A nanobody against a LytR/AlgR family response regulator

The starting design is a nanobody of 119 residues that sits against loops and neighbouring structure of its target, a LytR/AlgR family response regulator transcription factor from Coprobacillaceae. All structures here are computed, so every effect on binding is a prediction rather than a measurement.

Target sequence: MLLKDIFYMERKLRTTFIVTPTHTYSTSEKLEDLLKRLGETFAMPHRSYIINLKMVQEITKDSALLVDGTSIPISRSYYKTLKDQINNLIP

Starting nanobody sequence: QVQLQESGGGLVQPGGSLRLSCAASGFTFSDSAMSWVRQAPGEGREWVSTISARGGNPYYADSVKGRFTIARDNVKNTLYLLMDSLKSDDTAVYYCARRSPNRPNFYYWGQGTQVTVSS

Predicted starting complex, target first:
């Protein structure tokens, strides 16, 4: 299942929550495996999250603010790669 | 308590235009991102558009880009959807929607307004 309208995914314990504008899904799949199927518009800002870069409103050094108001933490080791990935997306 | 009331739906010919409104109460409207979602007969709900808090960036599904415009009036606590170049595939009930960002299972919906595009 690949939902292009996903806001973000969050891993909590053994469950991955997939948050969309219309519904929240859950799966046992790990974020690493899901990311391989999601394509270039998705990124990991943190070991517990995947975000849809098309839904990002603002990036600071510590967080990504999504269009729905969700604030996702950015860990230091992910920050540069995330910024590079955002800059490579077409406007 | 959160209340969302849509209006402005109706019957329109292909290529026509329509403006939907959503009156909101029971929360701080200006601090909330707001969405339009639609449901065609026999289909699941489809995301249409989201506008961030305060009148920030609009975001659109590919199927409506260039034809629909989302807007908000934070003084009147009202969300709008301006629909241009309407197609038969746009026929649906349109819902105003709000999601709590801290609670992934809390989605708030209005009653919906019917948009019918037919020749």
């Amino acid at each position: 299942m690949l939902l292009k309208d996903i806001f973000y995914m969050e891993r909590k314990l053994r469950t991955t929550f997939i948050v969309t504008p219309t519904h929240t899904y859950s799966t046992s799949e790990k974020l690493e495996d899901l990311l391989k199927r999601l394509g270039e518009t998705f990124a990991m800002p943190h070991r517990s999250y995947i975000i849809n870069l098309k839904m990002v409103q603002e990036i600071t050094k510590d967080s990504a603010l999504l269009v729905d108001g969700t604030s996702i933490p950015i860990s230091r080791s992910y920050y540069k790669t995330l910024k590079d990935q955002i800059n490579n997306l077409i406007p | 308590q959160v209340q969302l009331q849509e209006s402005g739906g109706g019957l329109v010919q292909p290529g026509g235009s329509l403006r939907l409104s959503c009156a909101a109460s029971g929360f701080t409207f200006s601090d909330s991102a707001m969405s339009w979602v639609r449901q065609a007969p026999g289909e699941g709900r489809e995301w249409v558009s989201t506008i961030s808090a305060r009148g920030g960036n609009p975001y659109y599904a590919d199927s409506v880009k260039g034809r629909f415009t989302i807007a908000r009036d934070n003084v009147k606590n009202t969300l709008y959807l301006l629909m241009d170049s309407l197609k038969s595939d746009d026929t649906a009930v349109y819902y105003c929607a709000r999601r709590s960002p801290n609670r992934p299972n809390f989605y708030y919906w209005g009653q919906g307004t019917q948009v019918t595009v037919s020749s």

Residues are numbered sequentially along each chain, not by an antibody scheme. In the nanobody's third binding loop, CDR3, R99 pairs with target D68, P101 rests on target G69, and P104 and Y107 lie along the target stretch from T20 to T24. A33 of CDR1 also meets target D68. In CDR2, T50 and Y59 lean on target V67, with Y59 extending to the target's helical K54 and M55. From the framework, W47 covers target D5, P21 and M55, while V37 and W109 touch target T22.

The first variant, R99K, is predicted to impair binding. The arginine lies against target V19, forms a salt bridge with D68 and hydrogen-bonds to T70; with lysine, the nanobody cannot be placed reliably. Since lysine keeps the charge, the site probably also makes use of arginine's longer reach and broad, hydrogen-bonding guanidinium group.

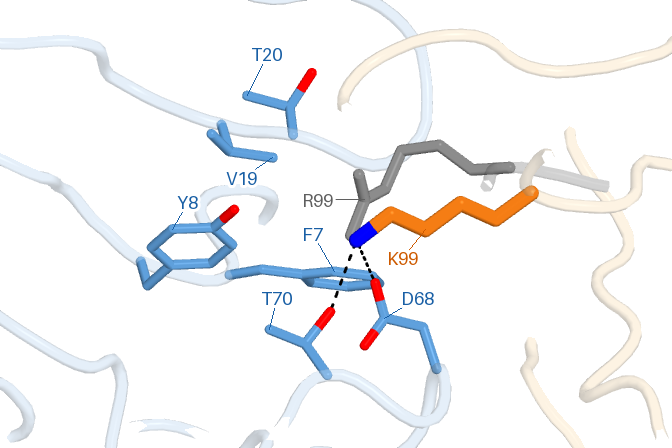
R99K near target V19, D68 and T70, with the old side chain in gray, the new one in orange and target residues in blue. Only one of the repeated predictions is pictured each time, with dashes for its possible hydrogen bonds; the text counts only contacts that most of the models share.

Combining P101E with Y107S is also predicted to impair binding. The proline rests on target G69, while the tyrosine lies across target P21, T22 and H23 and hydrogen-bonds to T24 and the backbone of T20 and H23. No dependable arrangement emerges for the variant. Serine may be too short, and glutamate may be unwelcome near target D68, but their effects cannot be separated.

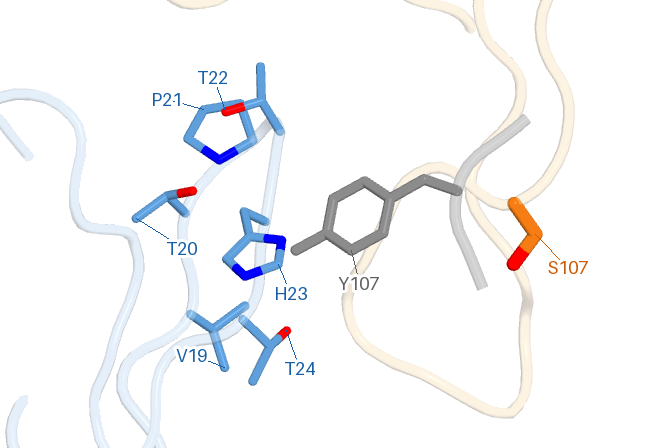
Y107S beside target residues V19 to T24.

P104R together with Y107L is predicted to impair binding as well. Originally the backbone of P104 hydrogen-bonds to target T24, next to the tyrosine's site, but the variant's position is uncertain. Leucine offers a nonpolar surface with no hydroxyl, and removing proline may loosen CDR3. Either could account for the result.

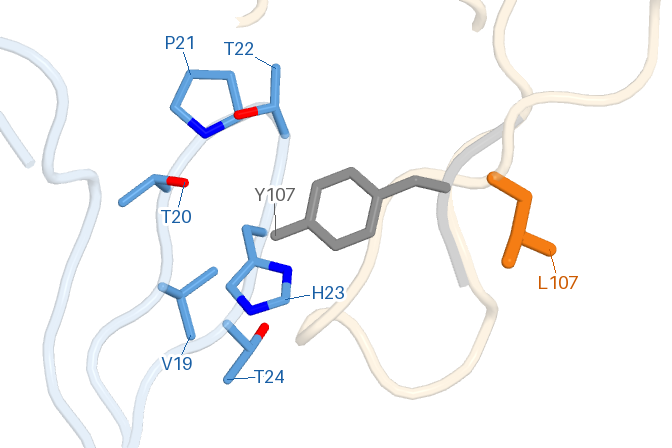
Y107L with target T20, P21, T22, H23 and T24.

On its own, Y107N is predicted to impair binding. The tyrosine's hold on the target loop gives way to a complex with no well-defined geometry. Asparagine can form hydrogen bonds, so polarity apparently does not suffice without the ring's length and flat surface.

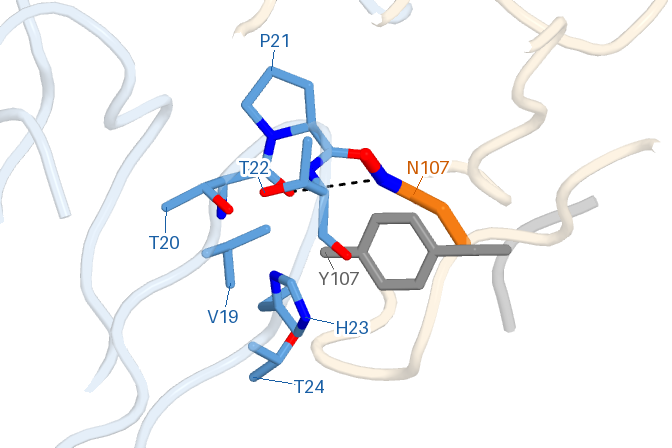
Y107N next to the target stretch from V19 to T24.

When P101R accompanies Y107N, the prediction is again impaired binding. The side chains that met target G69 and the loop around target T22 are both replaced, and the nanobody finds no convincing placement. A positive charge near target D68 evidently does not make up for the missing tyrosine. The starting design remains the best design so far.

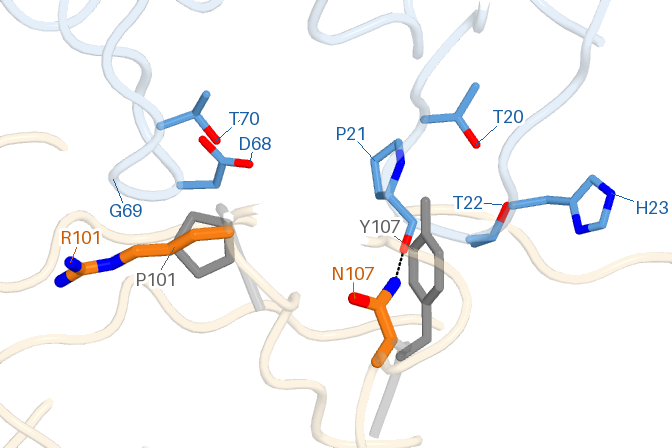
Y107N and P101R with target T20 to H23 and D68 to T70.

G55R, in CDR2, is predicted to improve binding. Neither the glycine nor the arginine keeps a consistent contact with the target, so the interface does not explain the gain. An effect on loop shape or overall charge is possible. This variant becomes the best design so far, and R55 is carried forward.

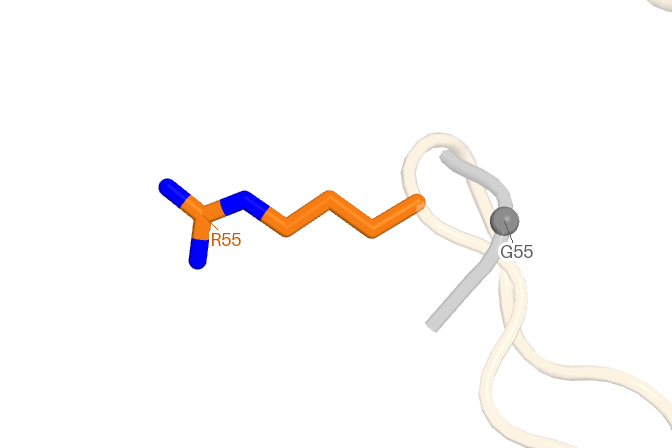
G55R, with no target residue close enough to be drawn.

On that background, Y59V with R99T is predicted to improve binding. Y59, which here touches only target V67, becomes a valine that meets both M55 and V67. T99 only grazes target D68, giving up the salt bridge and the hydrogen bond to T70. The nanobody shifts: W47 gains target F7, S52 gains target V67 and P101 gains target T70, while V37 leaves target T22 and Y107 loses its contacts with target T20 and P21. A compact nonpolar residue at 59 may suit the methionine and valine opposite well enough to offset these losses. Both substitutions are kept.

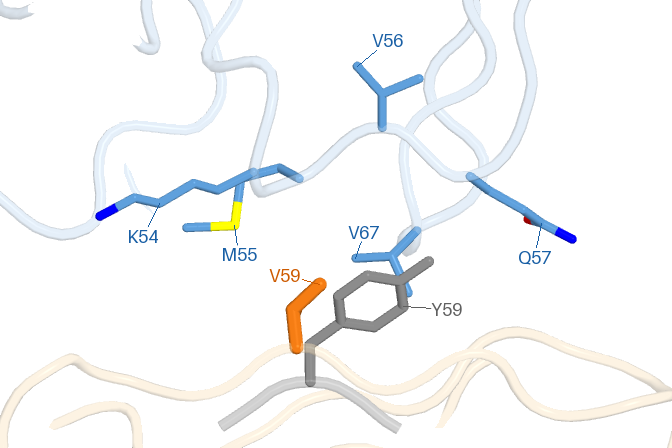
Y59V facing target K54, M55, Q57 and V67.

The reversal V59Y is predicted to impair binding severely. The valine's contacts with target M55 and V67 are replaced by an unresolved fit for the whole nanobody. Because T99 is unchanged, the comparison isolates position 59, where a small branched side chain seems to fit better than a large aromatic one. Valine stays.

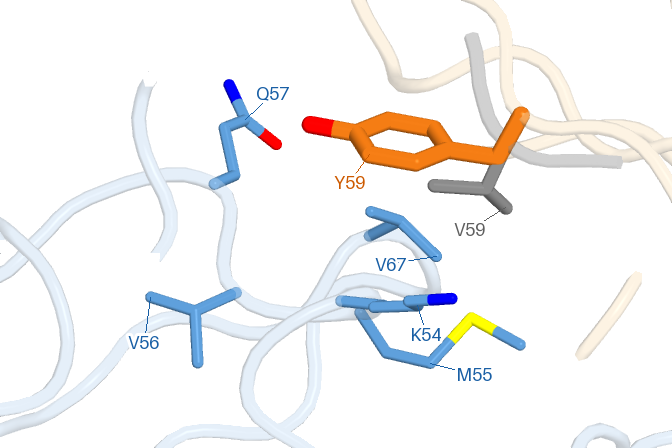
V59Y beside target K54 to Q57 and V67.

The other reversal, T99R, is predicted to improve binding. Where threonine hardly reaches target D68, arginine restores the salt bridge, the hydrogen bond to T70 and the contact with V19. The nanobody shifts again, returning V37 to target T22 and letting Y107 and N105 hydrogen-bond to the target's T20 backbone and T24, respectively. W47 leaves target F7, P101 leaves target T70, and N105 releases target D68. The earlier gain thus appears to belong to Y59V, achieved despite R99T. The best design so far now has R55, V59 and R99.

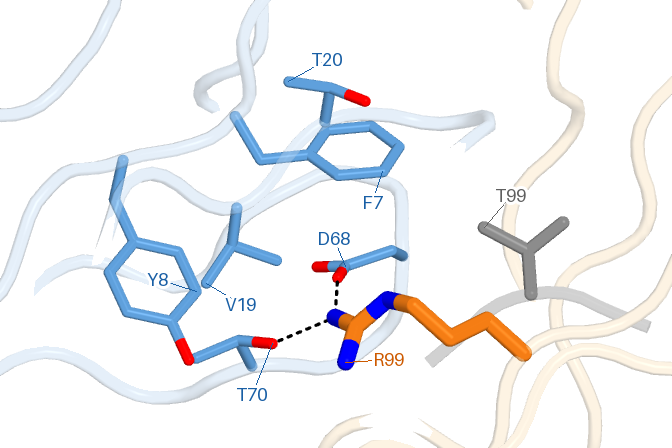
T99R near target V19, D68 and T70, with the old binder laid onto the new pose.

N57T paired with R99L is predicted to impair binding. In CDR2, N57 only brushes target Q57 and V67, whereas threonine settles against V67. L99 touches target D68 but cannot complement its charge. Hydrogen bonds from N105 to target T24 and from Y107 to the target backbone disappear, and nanobody K65 comes near the like-charged target K54. The polar losses plausibly outweigh the added packing, although neither substitution is tested alone.

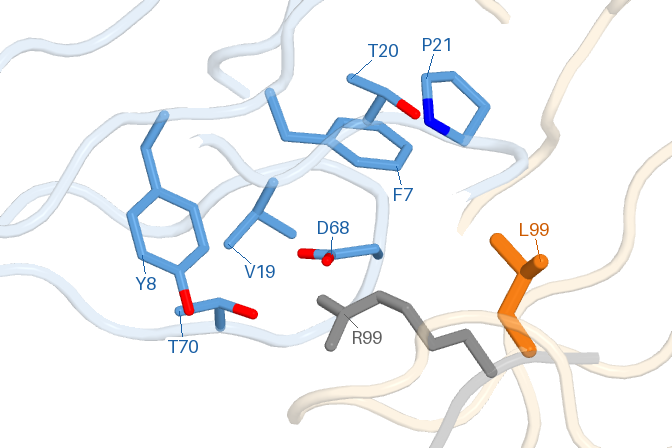
R99L among target F7, V19, P21, D68 and T70.

N57V with Y107R is predicted to impair binding greatly. V57 makes closer contact with target Q57 than the asparagine did, but R107 has no lasting hold on the loop that tyrosine covered. R99 also loses target V19 and T70, and N105 loses target T24. The pattern suggests that a flexible cation is a poor replacement for the ring, though N57V may share the cost.

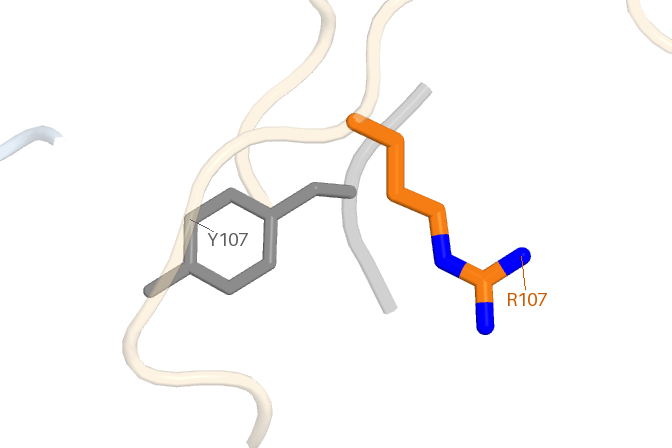
Y107R with the old binder laid onto the new pose and no target residue close enough to be drawn.

T50V, in CDR2, is predicted to impair binding sharply. Threonine and valine both sit against target V67, so the contacts leave this result unexplained. The substitution merely exchanges a hydroxyl for a methyl group, and the hydroxyl may matter to the nanobody's own structure. A nonpolar neighbour does not guarantee that a more nonpolar residue will help.

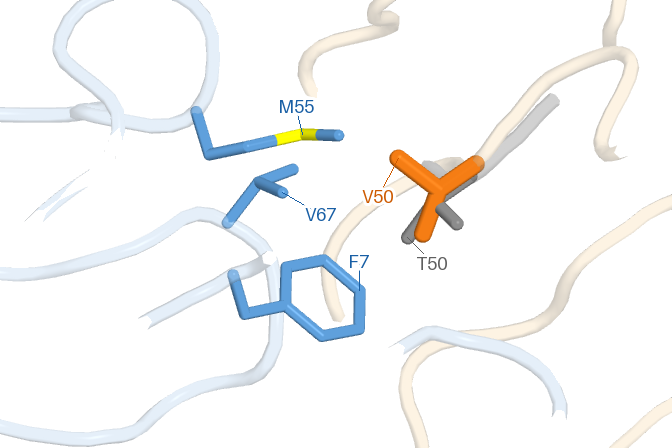
T50V with target F7, M55 and V67.

Together, R99T and F106E are predicted to impair binding by a wide margin. Threonine touches target D68 without arginine's polar bonds, and CDR3 position 106 has no regular target contact before or after. Y107 loses target T22 and its bonds to the backbone of T20 and H23, while nanobody K65 approaches target K54. T99 without E106 carried a smaller penalty, which suggests that the glutamate adds harm, perhaps by unsettling the adjacent tyrosine.

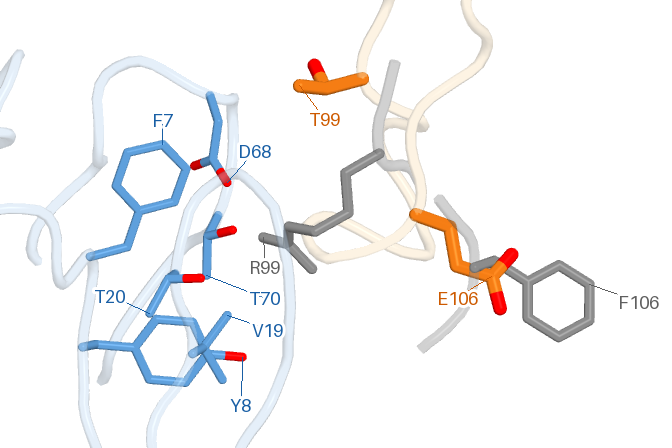
R99T and F106E, shown with target V19, T20, D68 and T70.

For R99Y, the prediction is strongly impaired binding. The new tyrosine lies against target F7, P21 and D68 and hydrogen-bonds to the P21 backbone, but the salt bridge is gone. Meanwhile Y107 loses its packing against target H23 and its bond to T24, and W109 parts from target T22. Filling the site with a ring seems to forfeit charge pairing and disturb nearby contacts.

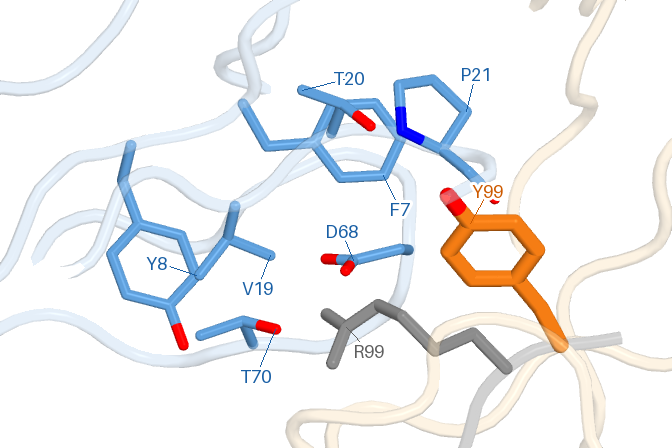
R99Y amid target F7, V19, P21, D68 and T70.

R99I combined with F106E is predicted to impair binding heavily. In place of arginine's links to target V19, D68 and T70, isoleucine just skims P21, and position 106 again has no stable partner. P104 gains packing against target T24, but N105 and Y107 lose their hydrogen bonds to that residue, and Y107 no longer rests on target H23. A short nonpolar side chain looks ill suited to position 99, although its share of the loss is unknown.

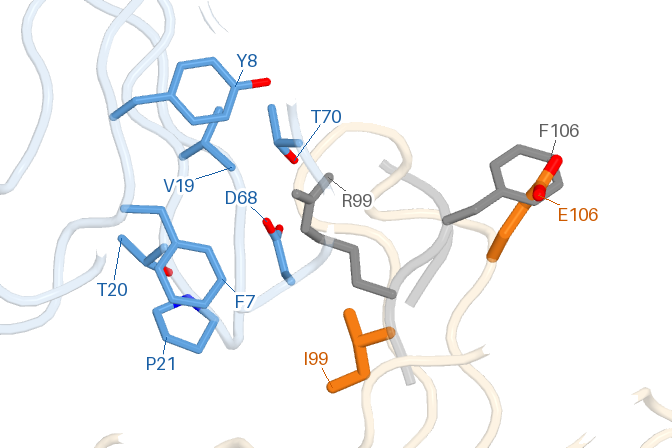
R99I and F106E with target V19, P21, D68 and T70.

Y107N, now made in the design carrying R55 and V59, is predicted to impair binding severely. Asparagine maintains none of tyrosine's contacts with the target loop. R99 also trades target V19 and its bond to T70 for packing against F7 and D68. As with the variants at 99, a change at one of these positions disturbs the other, suggesting that they help to seat each other.

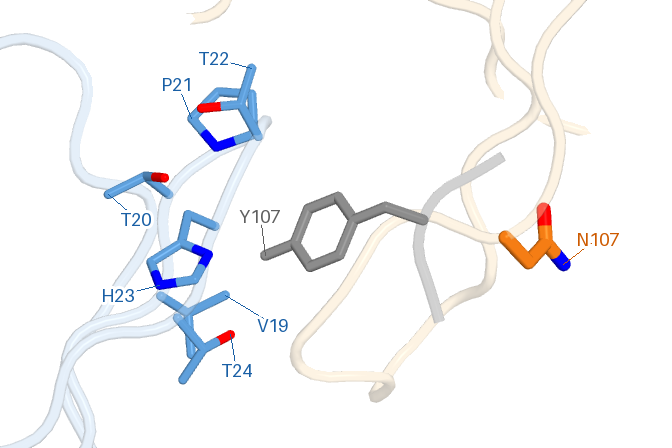
Y107N alongside target T20, P21, T22, H23 and T24.

Y107F is likewise predicted to impair binding greatly. Phenylalanine still covers target P21, T22 and H23, but the hydrogen bonds to T24 and the backbone of T20 and H23 vanish. V59 also slips from target M55, and R99 from target V19. Only a hydroxyl has been removed, so the ring's job is probably in part to hold that group against the loop's polar atoms.

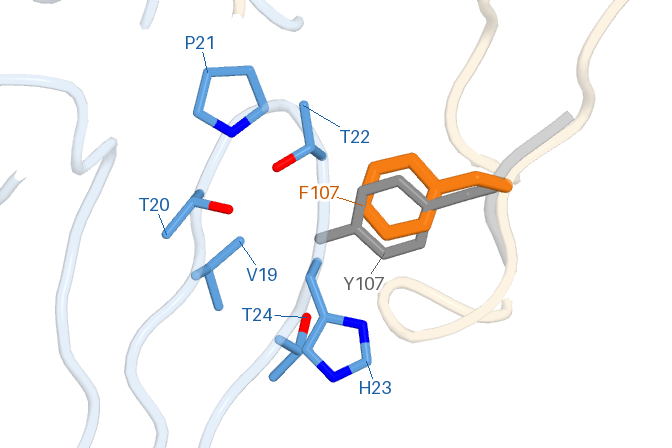
Y107F against target residues V19 to T24.

In CDR1, A33N is predicted to impair binding drastically. Alanine's methyl group sits against target D68, whereas the asparagine variant yields no trustworthy placement. A larger side chain may crowd the aspartate with which R99 pairs. The design with R55, V59 and R99 is still the best design so far.

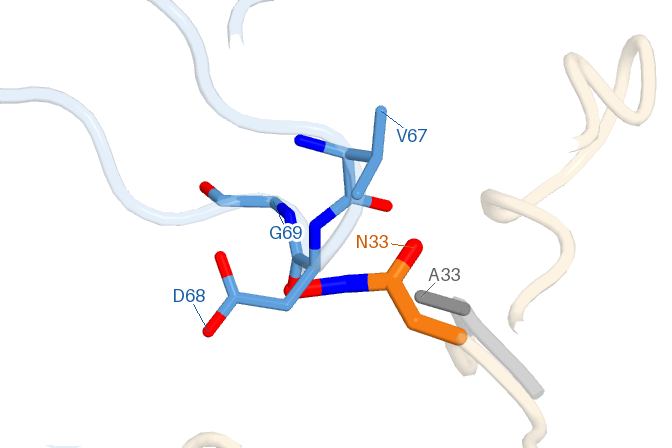
A33N near target V67, D68 and G69.

In CDR3, S100V is predicted to improve binding. Neither serine nor valine is in sustained contact with the target, but nearby N102 now lies against target T70, makes a backbone hydrogen bond with it and bonds to the backbone of target S71. V59 loses target M55, and N105 its bond to target T24. The branched valine may act indirectly, favoring a loop shape that brings N102 to this target strand. The substitution is kept.

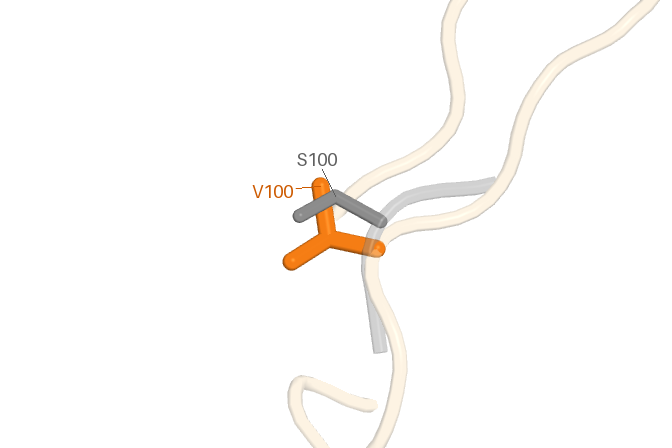
S100V, with no target residue near enough to be shown.

The best design overall carries G55R, Y59V and S100V. It is predicted to bind far better than the starting design, and its interface is modelled with confidence.

Final nanobody sequence: QVQLQESGGGLVQPGGSLRLSCAASGFTFSDSAMSWVRQAPGEGREWVSTISARRGNPVYADSVKGRFTIARDNVKNTLYLLMDSLKSDDTAVYYCARRVPNRPNFYYWGQGTQVTVSS

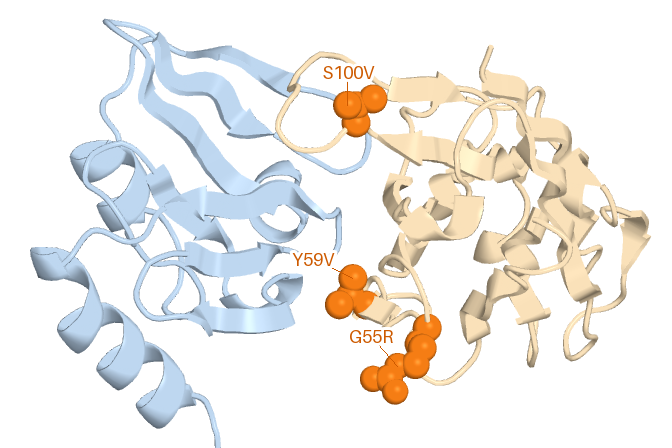
The whole final complex, with the target in pale blue, the binder in pale orange and the side chains that differ from the start as orange spheres.

Against this target, the predictions favor a binder anchored by CDR3 positions 99 and 107. Arginine at 99 spans target V19, D68 and T70, and both lysine and the uncharged alternatives tried fare worse. Tyrosine at 107 supplies a ring to cover target P21 to H23 and a hydroxyl for hydrogen bonding, and it appears to need both. Around these anchors, framework V37, R45 and W109 meet target T22, W47 covers target D5, P21 and M55, S52 bonds to target Q57, and P101, N102 and P104 line the target's strands, though none of these is tested alone.

Near target V67 and D68, the predictions favor compact side chains: alanine at 33, threonine at 50 and valine at 59. They also favor arginine at 55 and valine at 100, which seem to help without touching the target directly. They argue against added bulk at 33 or 59, removal of the hydroxyl at 50 or 107, loss of the guanidinium group at 99 and, more tentatively, glutamate at 106.